The target is a phage tail E family protein from Burkholderiales, possibly a single domain of it: MTDTADTTSATTETSTSTPPALPPHTVTLDTPIQRGSQTVTHVTLRRPLSGELRGLSLASLLQLDVAQLQMLLPRITAPLLTRAEIDQLDPADLVQLGVEVTGFFLTKADRLPLSPTA

The starting design is a 94-residue minibinder: SPEYIELILRHDLLKIMAAIHKLEKEKRRAPPELKEIYDELIESMKRDLEEYKEEGERLIREGNYEELSRLIREFSRRLIEKVERFRERLRRAA

Backbone model:
């Protein structure tokens, strides 16, 4: 009975409906992801832990290797995207997510802070 | 290290390409009176992208990573200033 009070975390949906101030490393999707009546329009990436890179090639990720990105992204996206959803991404959105991944291998000072959308 | 500097260049080129794509999408939704402001930035960034790529690849072939680091800093500064000016122009037009 009381367990339905897990409203505190409404959680995944709260992440999906993030306030207008976007977190760092957030991509606004050109082609939003449909989840029934809900739509994911923004995806935030967190910096991967070294264990999460196991089995992946840094060189391949830096070249936006699709298979490598598809393996990494389900581990580090917020909201978490399924492999099926990642496989269905608009190519332009996959590239944008990949660009953010390449930035994790640079220091903040070396990243190009280009956000032209006003 | 040379590998890290080349990573910076590759990341920058990809970032600029992604920014141009976003600008072109935003331009399609922009009011007609703002489209010229978008076009000016888009065209300028495309020229910078071509120059940056050509010069960066040349410096890598020459093994001149000190000049490549200078090129990266110059283009980063140039692009950031262009985007800031673009935002200012949009804000004044609104």
């Amino acid at each position: 009975m009381t367990d339905t009070a897990d409203t505190t975390s409404a959680t995944t949906e709260t992440s999906t409906s993030t306030p207008p101030a976007l977190p760092p490393h957030t991509v606004t999707l050109d082609t939003p992801i449909q989840r029934g009546s809900q739509t994911v329009t923004h995806v935030t990436l967190r910096r991967p832990l070294s264990g999460e890179l196991r089995g992946l090639s840094l060189a391949s990720l830096l070249q936006l290797d699709v298979a490598q990105l598809q393996m990494l992204l389900p581990r580090i996206t917020a909201p978490l995207l399924t492999r099926a959803e990642i496989d269905q991404l608009d190519p332009a959105d996959l590239v944008q997510l990949g660009v953010e991944v390449t930035g994790f291998f640079l220091t903040k000072a070396d990243r190009l802070p280009l956000s032209p959308t006003a | 290290s040379p590998e890290y500097i080349e990573l910076i260049l590759r990341h920058d080129l990809l970032k600029i390409m992604a920014a141009i794509h976003k600008l072109e999408k935003e331009k399609r939704r922009a009011p007609p009176e703002l489209k010229e402001i978008y076009d000016e930035l888009i065209e300028s960034m495309k020229r910078d992208l071509e120059e940056y790529k050509e010069e960066g690849e040349r410096l890598i072939r020459e093994g001149n990573y000190e000049e490549l680091s200078r090129l990266i800093r110059e283009f980063s500064r140039r692009l950031i200033e262009k985007v800031e000016r673009f935002r200012e122009r949009l804000r004044r037009a609104a």

The site combines a largely nonpolar helical surface, including target L62, V99, T102 and F105, with an extended loop running from target R111 to T117. Binder helix 1 lies along both, and helix 3 meets the loop around target L112, L114 and P116. All structures and binding outcomes here are predicted by computation, and none has been measured. Each step modifies the parent sequence, meaning the best design so far.

## Step 1: Y4→Q/I80→N

With Y4→Q/I80→N, predicted binding is much weaker. In the parent sequence, Y4 on helix 1 rests against target L106 and D110, hydrogen bonding to D110 and the T107 backbone, while I80 on helix 3 covers target L112 and P113. The variant has no reliable bound arrangement. Lost nonpolar packing is a likely cause, though neither substitution is tested alone.

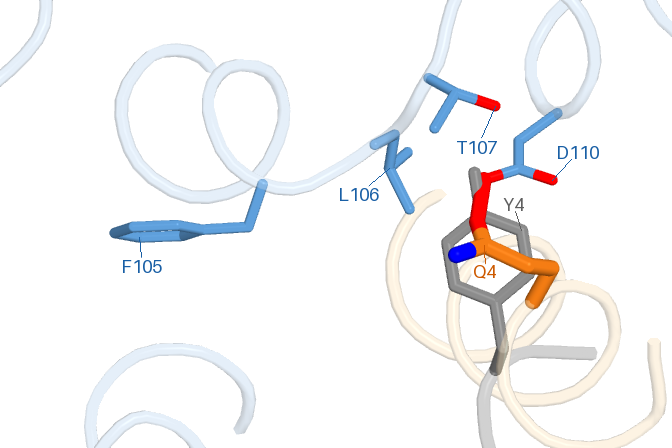
Y4→Q, with the old side chain in gray, the new one in orange, and target F105, L106, T107 and D110 in blue. Each close-up shows one of several predicted models, with close polar atoms joined by dashes; the description keeps to bonds found in a majority of the models.

## Step 2: H11→Y

H11→Y, on helix 1, is expected to enhance affinity. Histidine hydrogen bonds to target T102 and touches L106, whereas tyrosine packs against target V99, T102, G103, L106, R111 and L112. The larger ring appears to bridge the target's helix and loop, outweighing the loss of that hydrogen bond and of the salt bridge from binder K15 to target E100. Y11 joins the parent sequence.

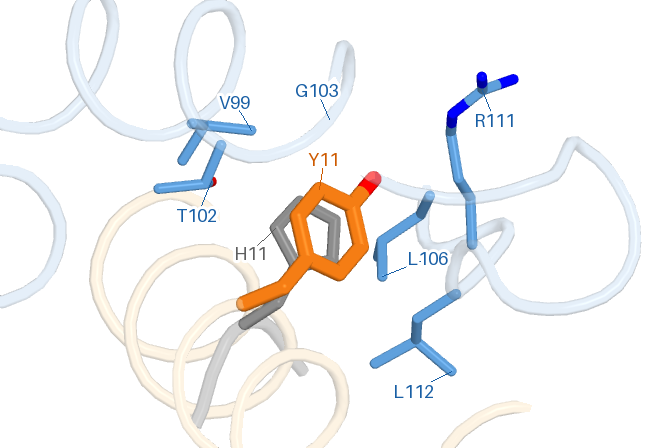
H11→Y among target V99, T102, G103, L106, R111 and L112.

## Step 3: Y11→E/H21→F

Predicted binding falls sharply with Y11→E/H21→F. The parent's Y11 sits between target helix and loop, and its H21, further along helix 1, hydrogen bonds to target D30 and touches A92. The variant cannot be placed with confidence. A carboxylate is probably a poor occupant of the mostly nonpolar space around position 11, but F21 may also contribute.

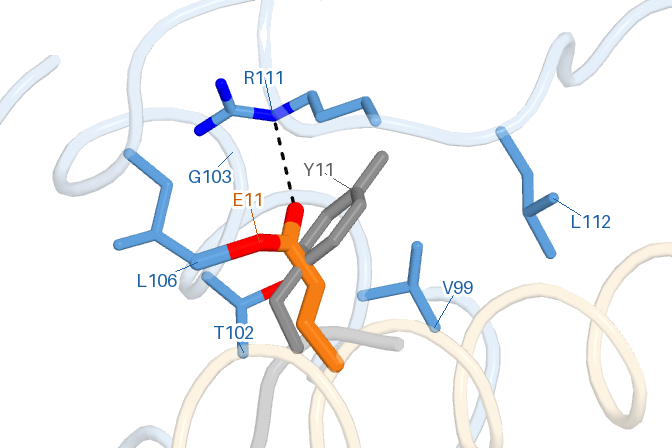
Y11→E with target V99, T102, L106 and L112.

## Step 4: V83→L

The helix 3 substitution V83→L is expected to reduce affinity greatly. Leucine meets target L114 and P116 just as valine does. Elsewhere, binder A19 loses target P116 and binder K25 gains packing against target D30. The longer side chain may disturb how the loop sits, but these modest shifts do not explain so large a drop.

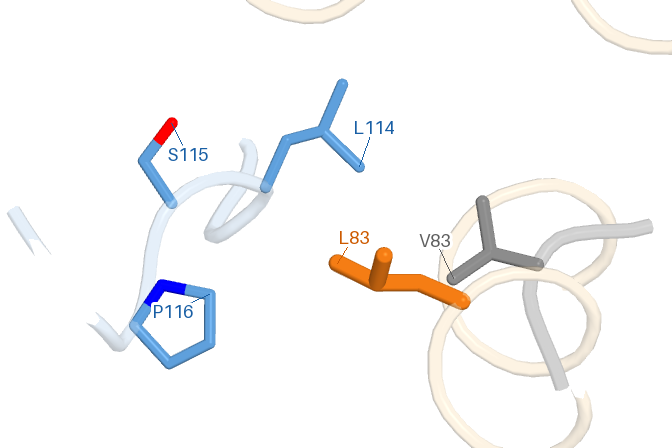
V83→L beside target L114, S115 and P116.

## Step 5: S76→R

Predicted binding is weaker with S76→R, also on helix 3. Serine only grazes target L112, while arginine lies against it and hydrogen bonds to the target D110 backbone. Binder Y11 gains a hydrogen bond to the target L112 backbone, and binder D12 loses its contact with that leucine. The added bonds bring no net benefit, for reasons the contacts leave unclear.

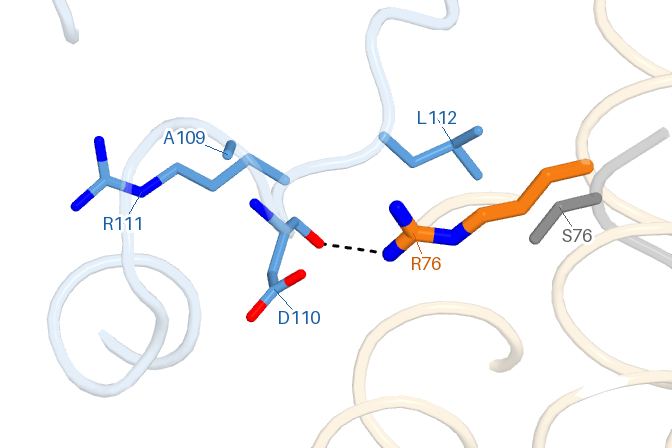
S76→R near target A109, D110, R111 and L112.

## Step 6: K15→R

K15→R, midway along helix 1, lowers the expected affinity. Lysine lies against target L112 and L114, and arginine keeps these contacts while adding a hydrogen bond to the L114 backbone. Charge is conserved, so the bulkier guanidinium group may fit less well, although no lost contact shows this.

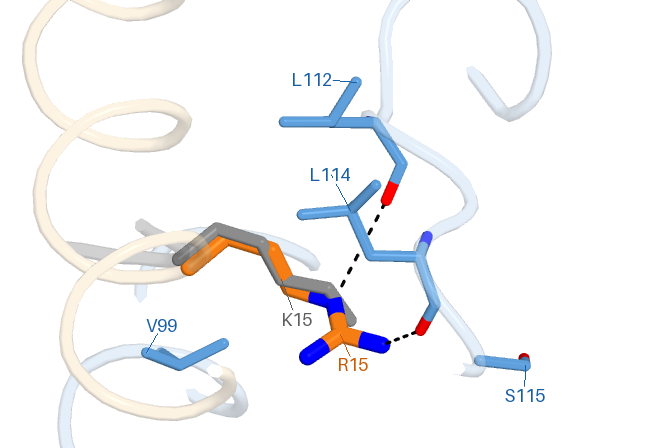
K15→R with target V99, L112, L114 and S115.

## Step 7: K15→Q

With K15→Q, predicted binding is far weaker. No dependable complex emerges, so the fate of the packing against target L112 and L114 is unknown. Glutamine is shorter than lysine and neutral. Since arginine costs less, this position may favor a long, positively charged side chain, with lysine the better shape.

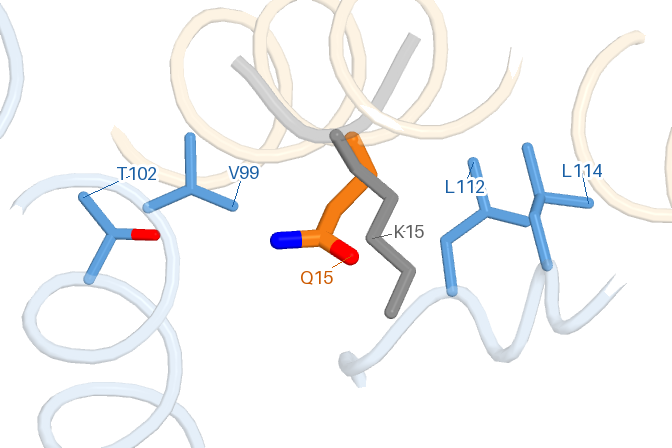
K15→Q with target V99, T102, L112 and L114.

## Step 8: L14→F/S76→R

Combining L14→F/S76→R is expected to reduce affinity substantially. On helix 1, F14 retains leucine's contact with target L64, and R76 again reaches target D110 and L112. Binder R10 loses its hold on target L62. The pair fares worse than S76→R alone, suggesting that phenylalanine adds a cost of its own.

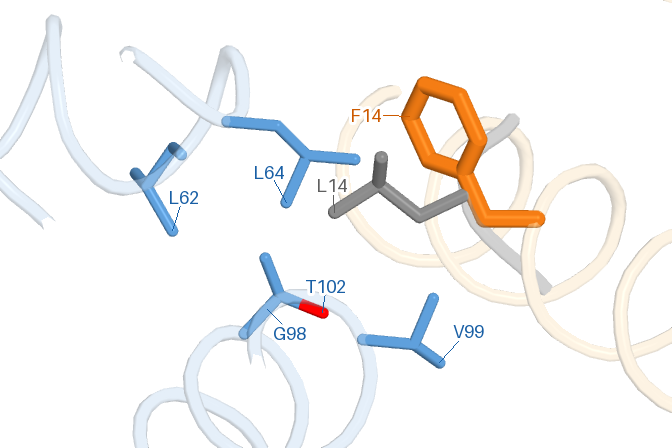
L14→F with target L62, L64, G98, V99 and T102.

## Step 9: L14→F

On its own, L14→F gives weaker predicted binding. The ring still touches target L64, but binder R10 shifts from target L62 to Q63. An aromatic group may be too bulky here for the neighboring helix turn to settle as before. Both substitutions of step 8 are therefore unfavorable separately.

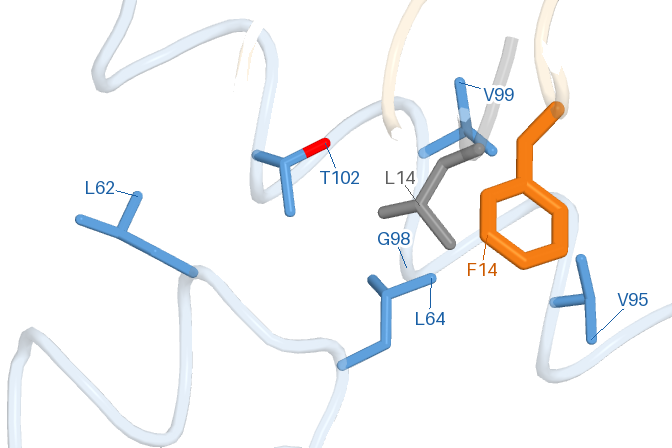
L14→F among target L62, L64, V95, G98, V99 and T102.

## Step 10: V83→F

V83→F is expected to reduce affinity. Phenylalanine adds target S115 to valine's contacts with L114 and P116, and binder F86 now reaches target P116. In exchange, binder A19 loses target P116 and binder E26 loses target T117. Both larger residues tried at position 83 separate A19 from the loop, so valine may leave room for helices 1 and 3 to share it.

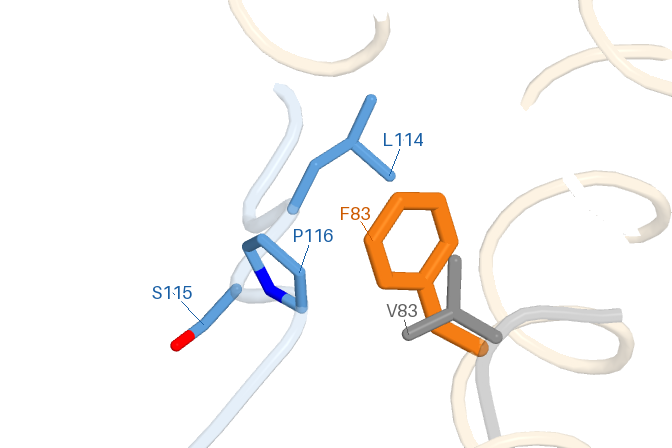
V83→F beside target L114, S115 and P116.

## Step 11: L23→I

L23→I leaves predicted binding essentially unchanged. Either isomer at this helix 1 position touches target P116, and binder K22 also meets that proline in the variant. This nonpolar contact seems tolerant of different branching. The parent sequence keeps L23.

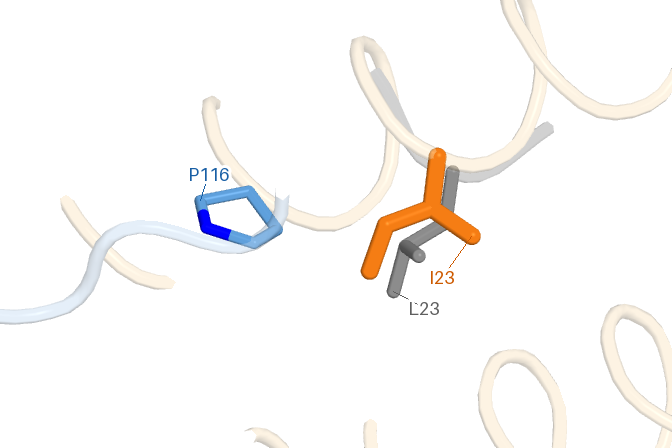
L23→I next to target P116.

## Step 12: L14→E

Predicted binding weakens with L14→E. Glutamate contacts target V99 in place of L64. Binder K15 recovers its salt bridge with target E100 but leaves target L112, while binder R10 and Y11 lose target L62 and T102, respectively. A charge on this nonpolar surface probably unsettles the surrounding packing. Taken with L14→F, this points to a preference for a medium-sized aliphatic residue.

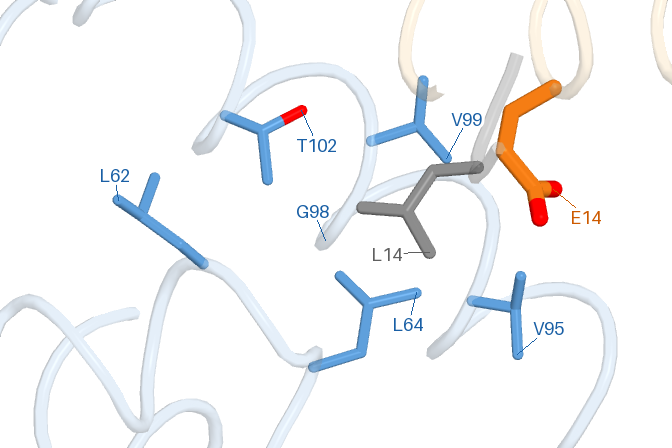
L14→E with target L62, L64, V95, V99 and T102.

## Step 13: K22→D

The charge reversal K22→D is expected to reduce affinity severely. In the parent sequence this helix 1 lysine only brushes target T117, yet the variant has no trustworthy bound structure. The contacts do not account for this. Aspartate's low helix propensity or repulsion from target D30 could be involved.

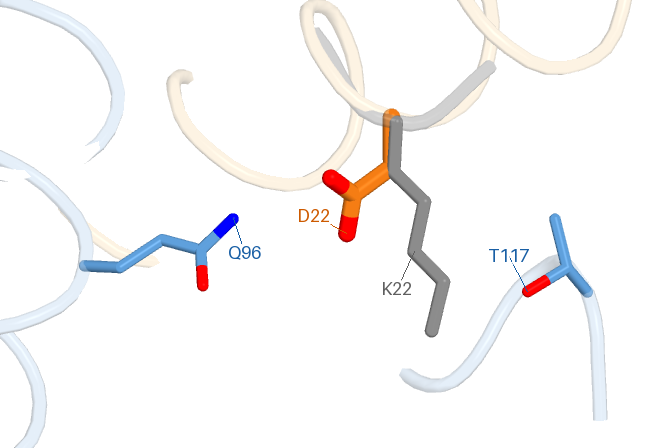
K22→D, overlaid on the parent's pose, with target Q96 and T117.

## Step 14: H21→F/E57→I

For H21→F/E57→I, predicted binding is weaker. F21 keeps histidine's contact with target A92 but cannot hydrogen bond to target D30. Position 57, on helix 2, has no consistent target contact as either residue. Binder K22 and K25 gain packing on target Q96 and D30, respectively. The cost could come from the lost hydrogen bond or from an effect of I57 within the binder.

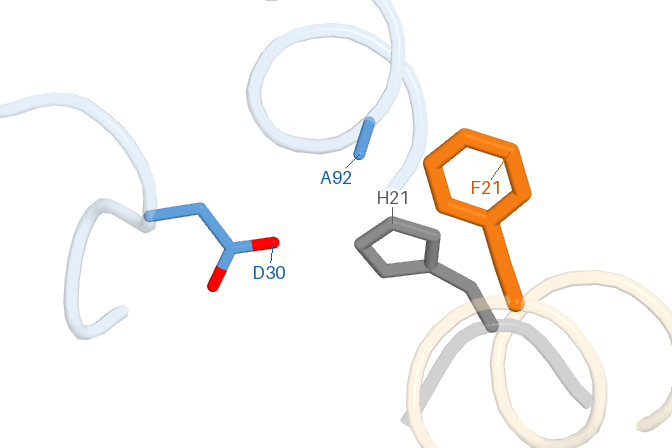
H21→F near target D30 and A92.

## Step 15: L14→F/K15→Q

L14→F/K15→Q makes predicted binding much weaker. In the parent sequence these neighbors engage target L64, L112 and L114, but the variant's placement is too uncertain to assign contacts. The result resembles K15→Q alone, with no sign that the two substitutions compensate for each other.

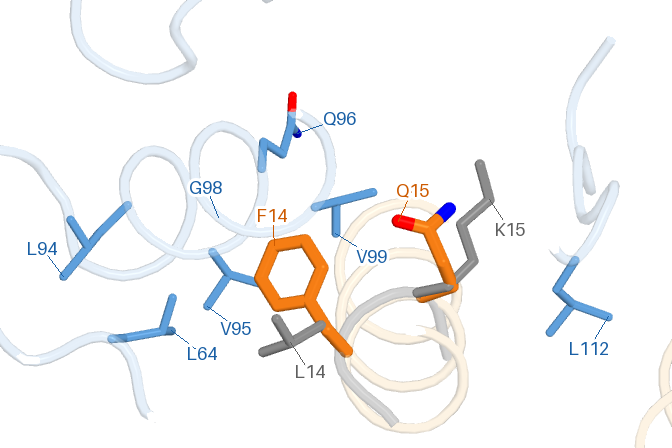
L14→F/K15→Q, overlaid on the parent's pose, with target L64, V95, G98, V99 and L112.

## Step 16: E6→M/R10→A

E6→M/R10→A, early in helix 1, is expected to enhance affinity greatly. E6 has no lasting target contact, whereas methionine reaches target L58. R10 touches target L62, and alanine sits against both L61 and L62. Binder L7 moves from target L62 to T102, binder I8 gains target L106, and binder L9 gains target L62. The hydrogen bond from binder H21 to target D30 disappears, so it is dispensable in this setting.

Replacing charged side chains with nonpolar ones probably lets the helix settle against this leucine-rich patch, though the share due to each is unknown. Both substitutions enter the parent sequence.

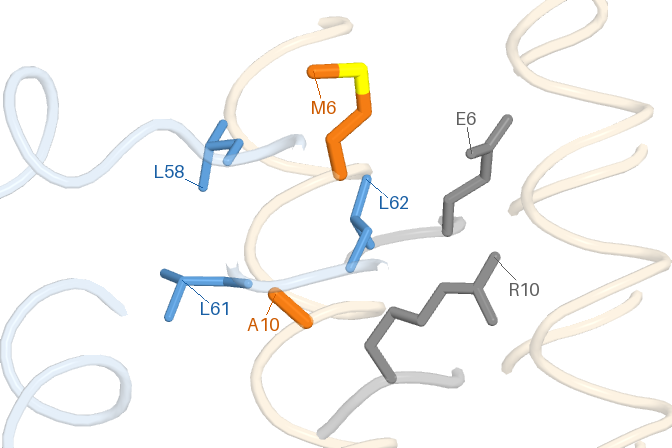
E6→M/R10→A with target L58, L61 and L62.

## Step 17: M17→V

Predicted binding is stronger with M17→V, on helix 1. Both side chains contact target L64 and V95, so a change of partners does not explain the gain. Compact valine may fill the space while giving up less flexibility than methionine. V17 is kept.

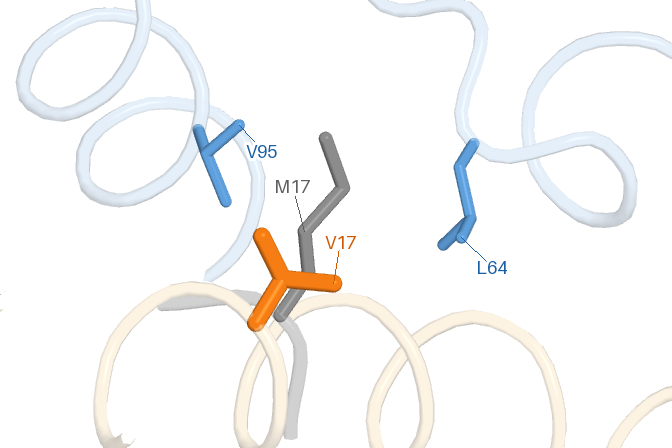
M17→V beside target L64 and V95.

## What the target asks of a binder

The best design carries E6→M/R10→A/H11→Y/M17→V, and its predicted binding is much stronger than that of the starting design, with a confidently modelled interface.

Its sequence is: SPEYIMLILAYDLLKIVAAIHKLEKEKRRAPPELKEIYDELIESMKRDLEEYKEEGERLIREGNYEELSRLIREFSRRLIEKVERFRERLRRAA

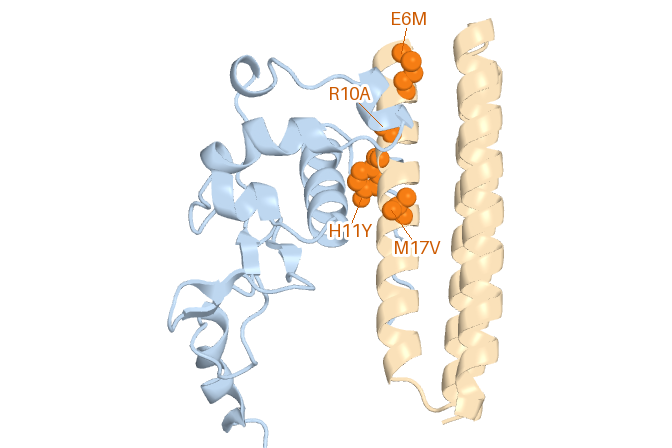
The final complex, with the target in pale blue, the binder in pale orange and the side chains that differ from the start as orange spheres.

The predictions favor a continuous nonpolar face on binder helix 1. Methionine at 6 paired with alanine at 10 suits target L58, L61 and L62. Tyrosine at 11 spans the target's helix and loop, while leucine at 14 and valine at 17 fit against target L64 and V95.

Along the target loop from L112 to P116, they favor lysine at binder position 15 and a compact valine at 83, and accept leucine or isoleucine at 23. Binder Y4 and I80, tested only together, are best retained, as is K22. Polar contacts complete the final model: binder K25 pairs with target D30, binder K53 and E57 hydrogen bond to target Q63, and binder R87 bonds to the backbone of target S115 and T117.

The predictions disfavor acidic residues at binder positions 14 and 22, and probably 11, as well as extra bulk at 14 or 83 and glutamine at 15. Arginine at 15 or 76 adds a hydrogen bond yet lowers predicted affinity, which suggests that well-fitted nonpolar packing counts for more on this surface than additional polar contacts.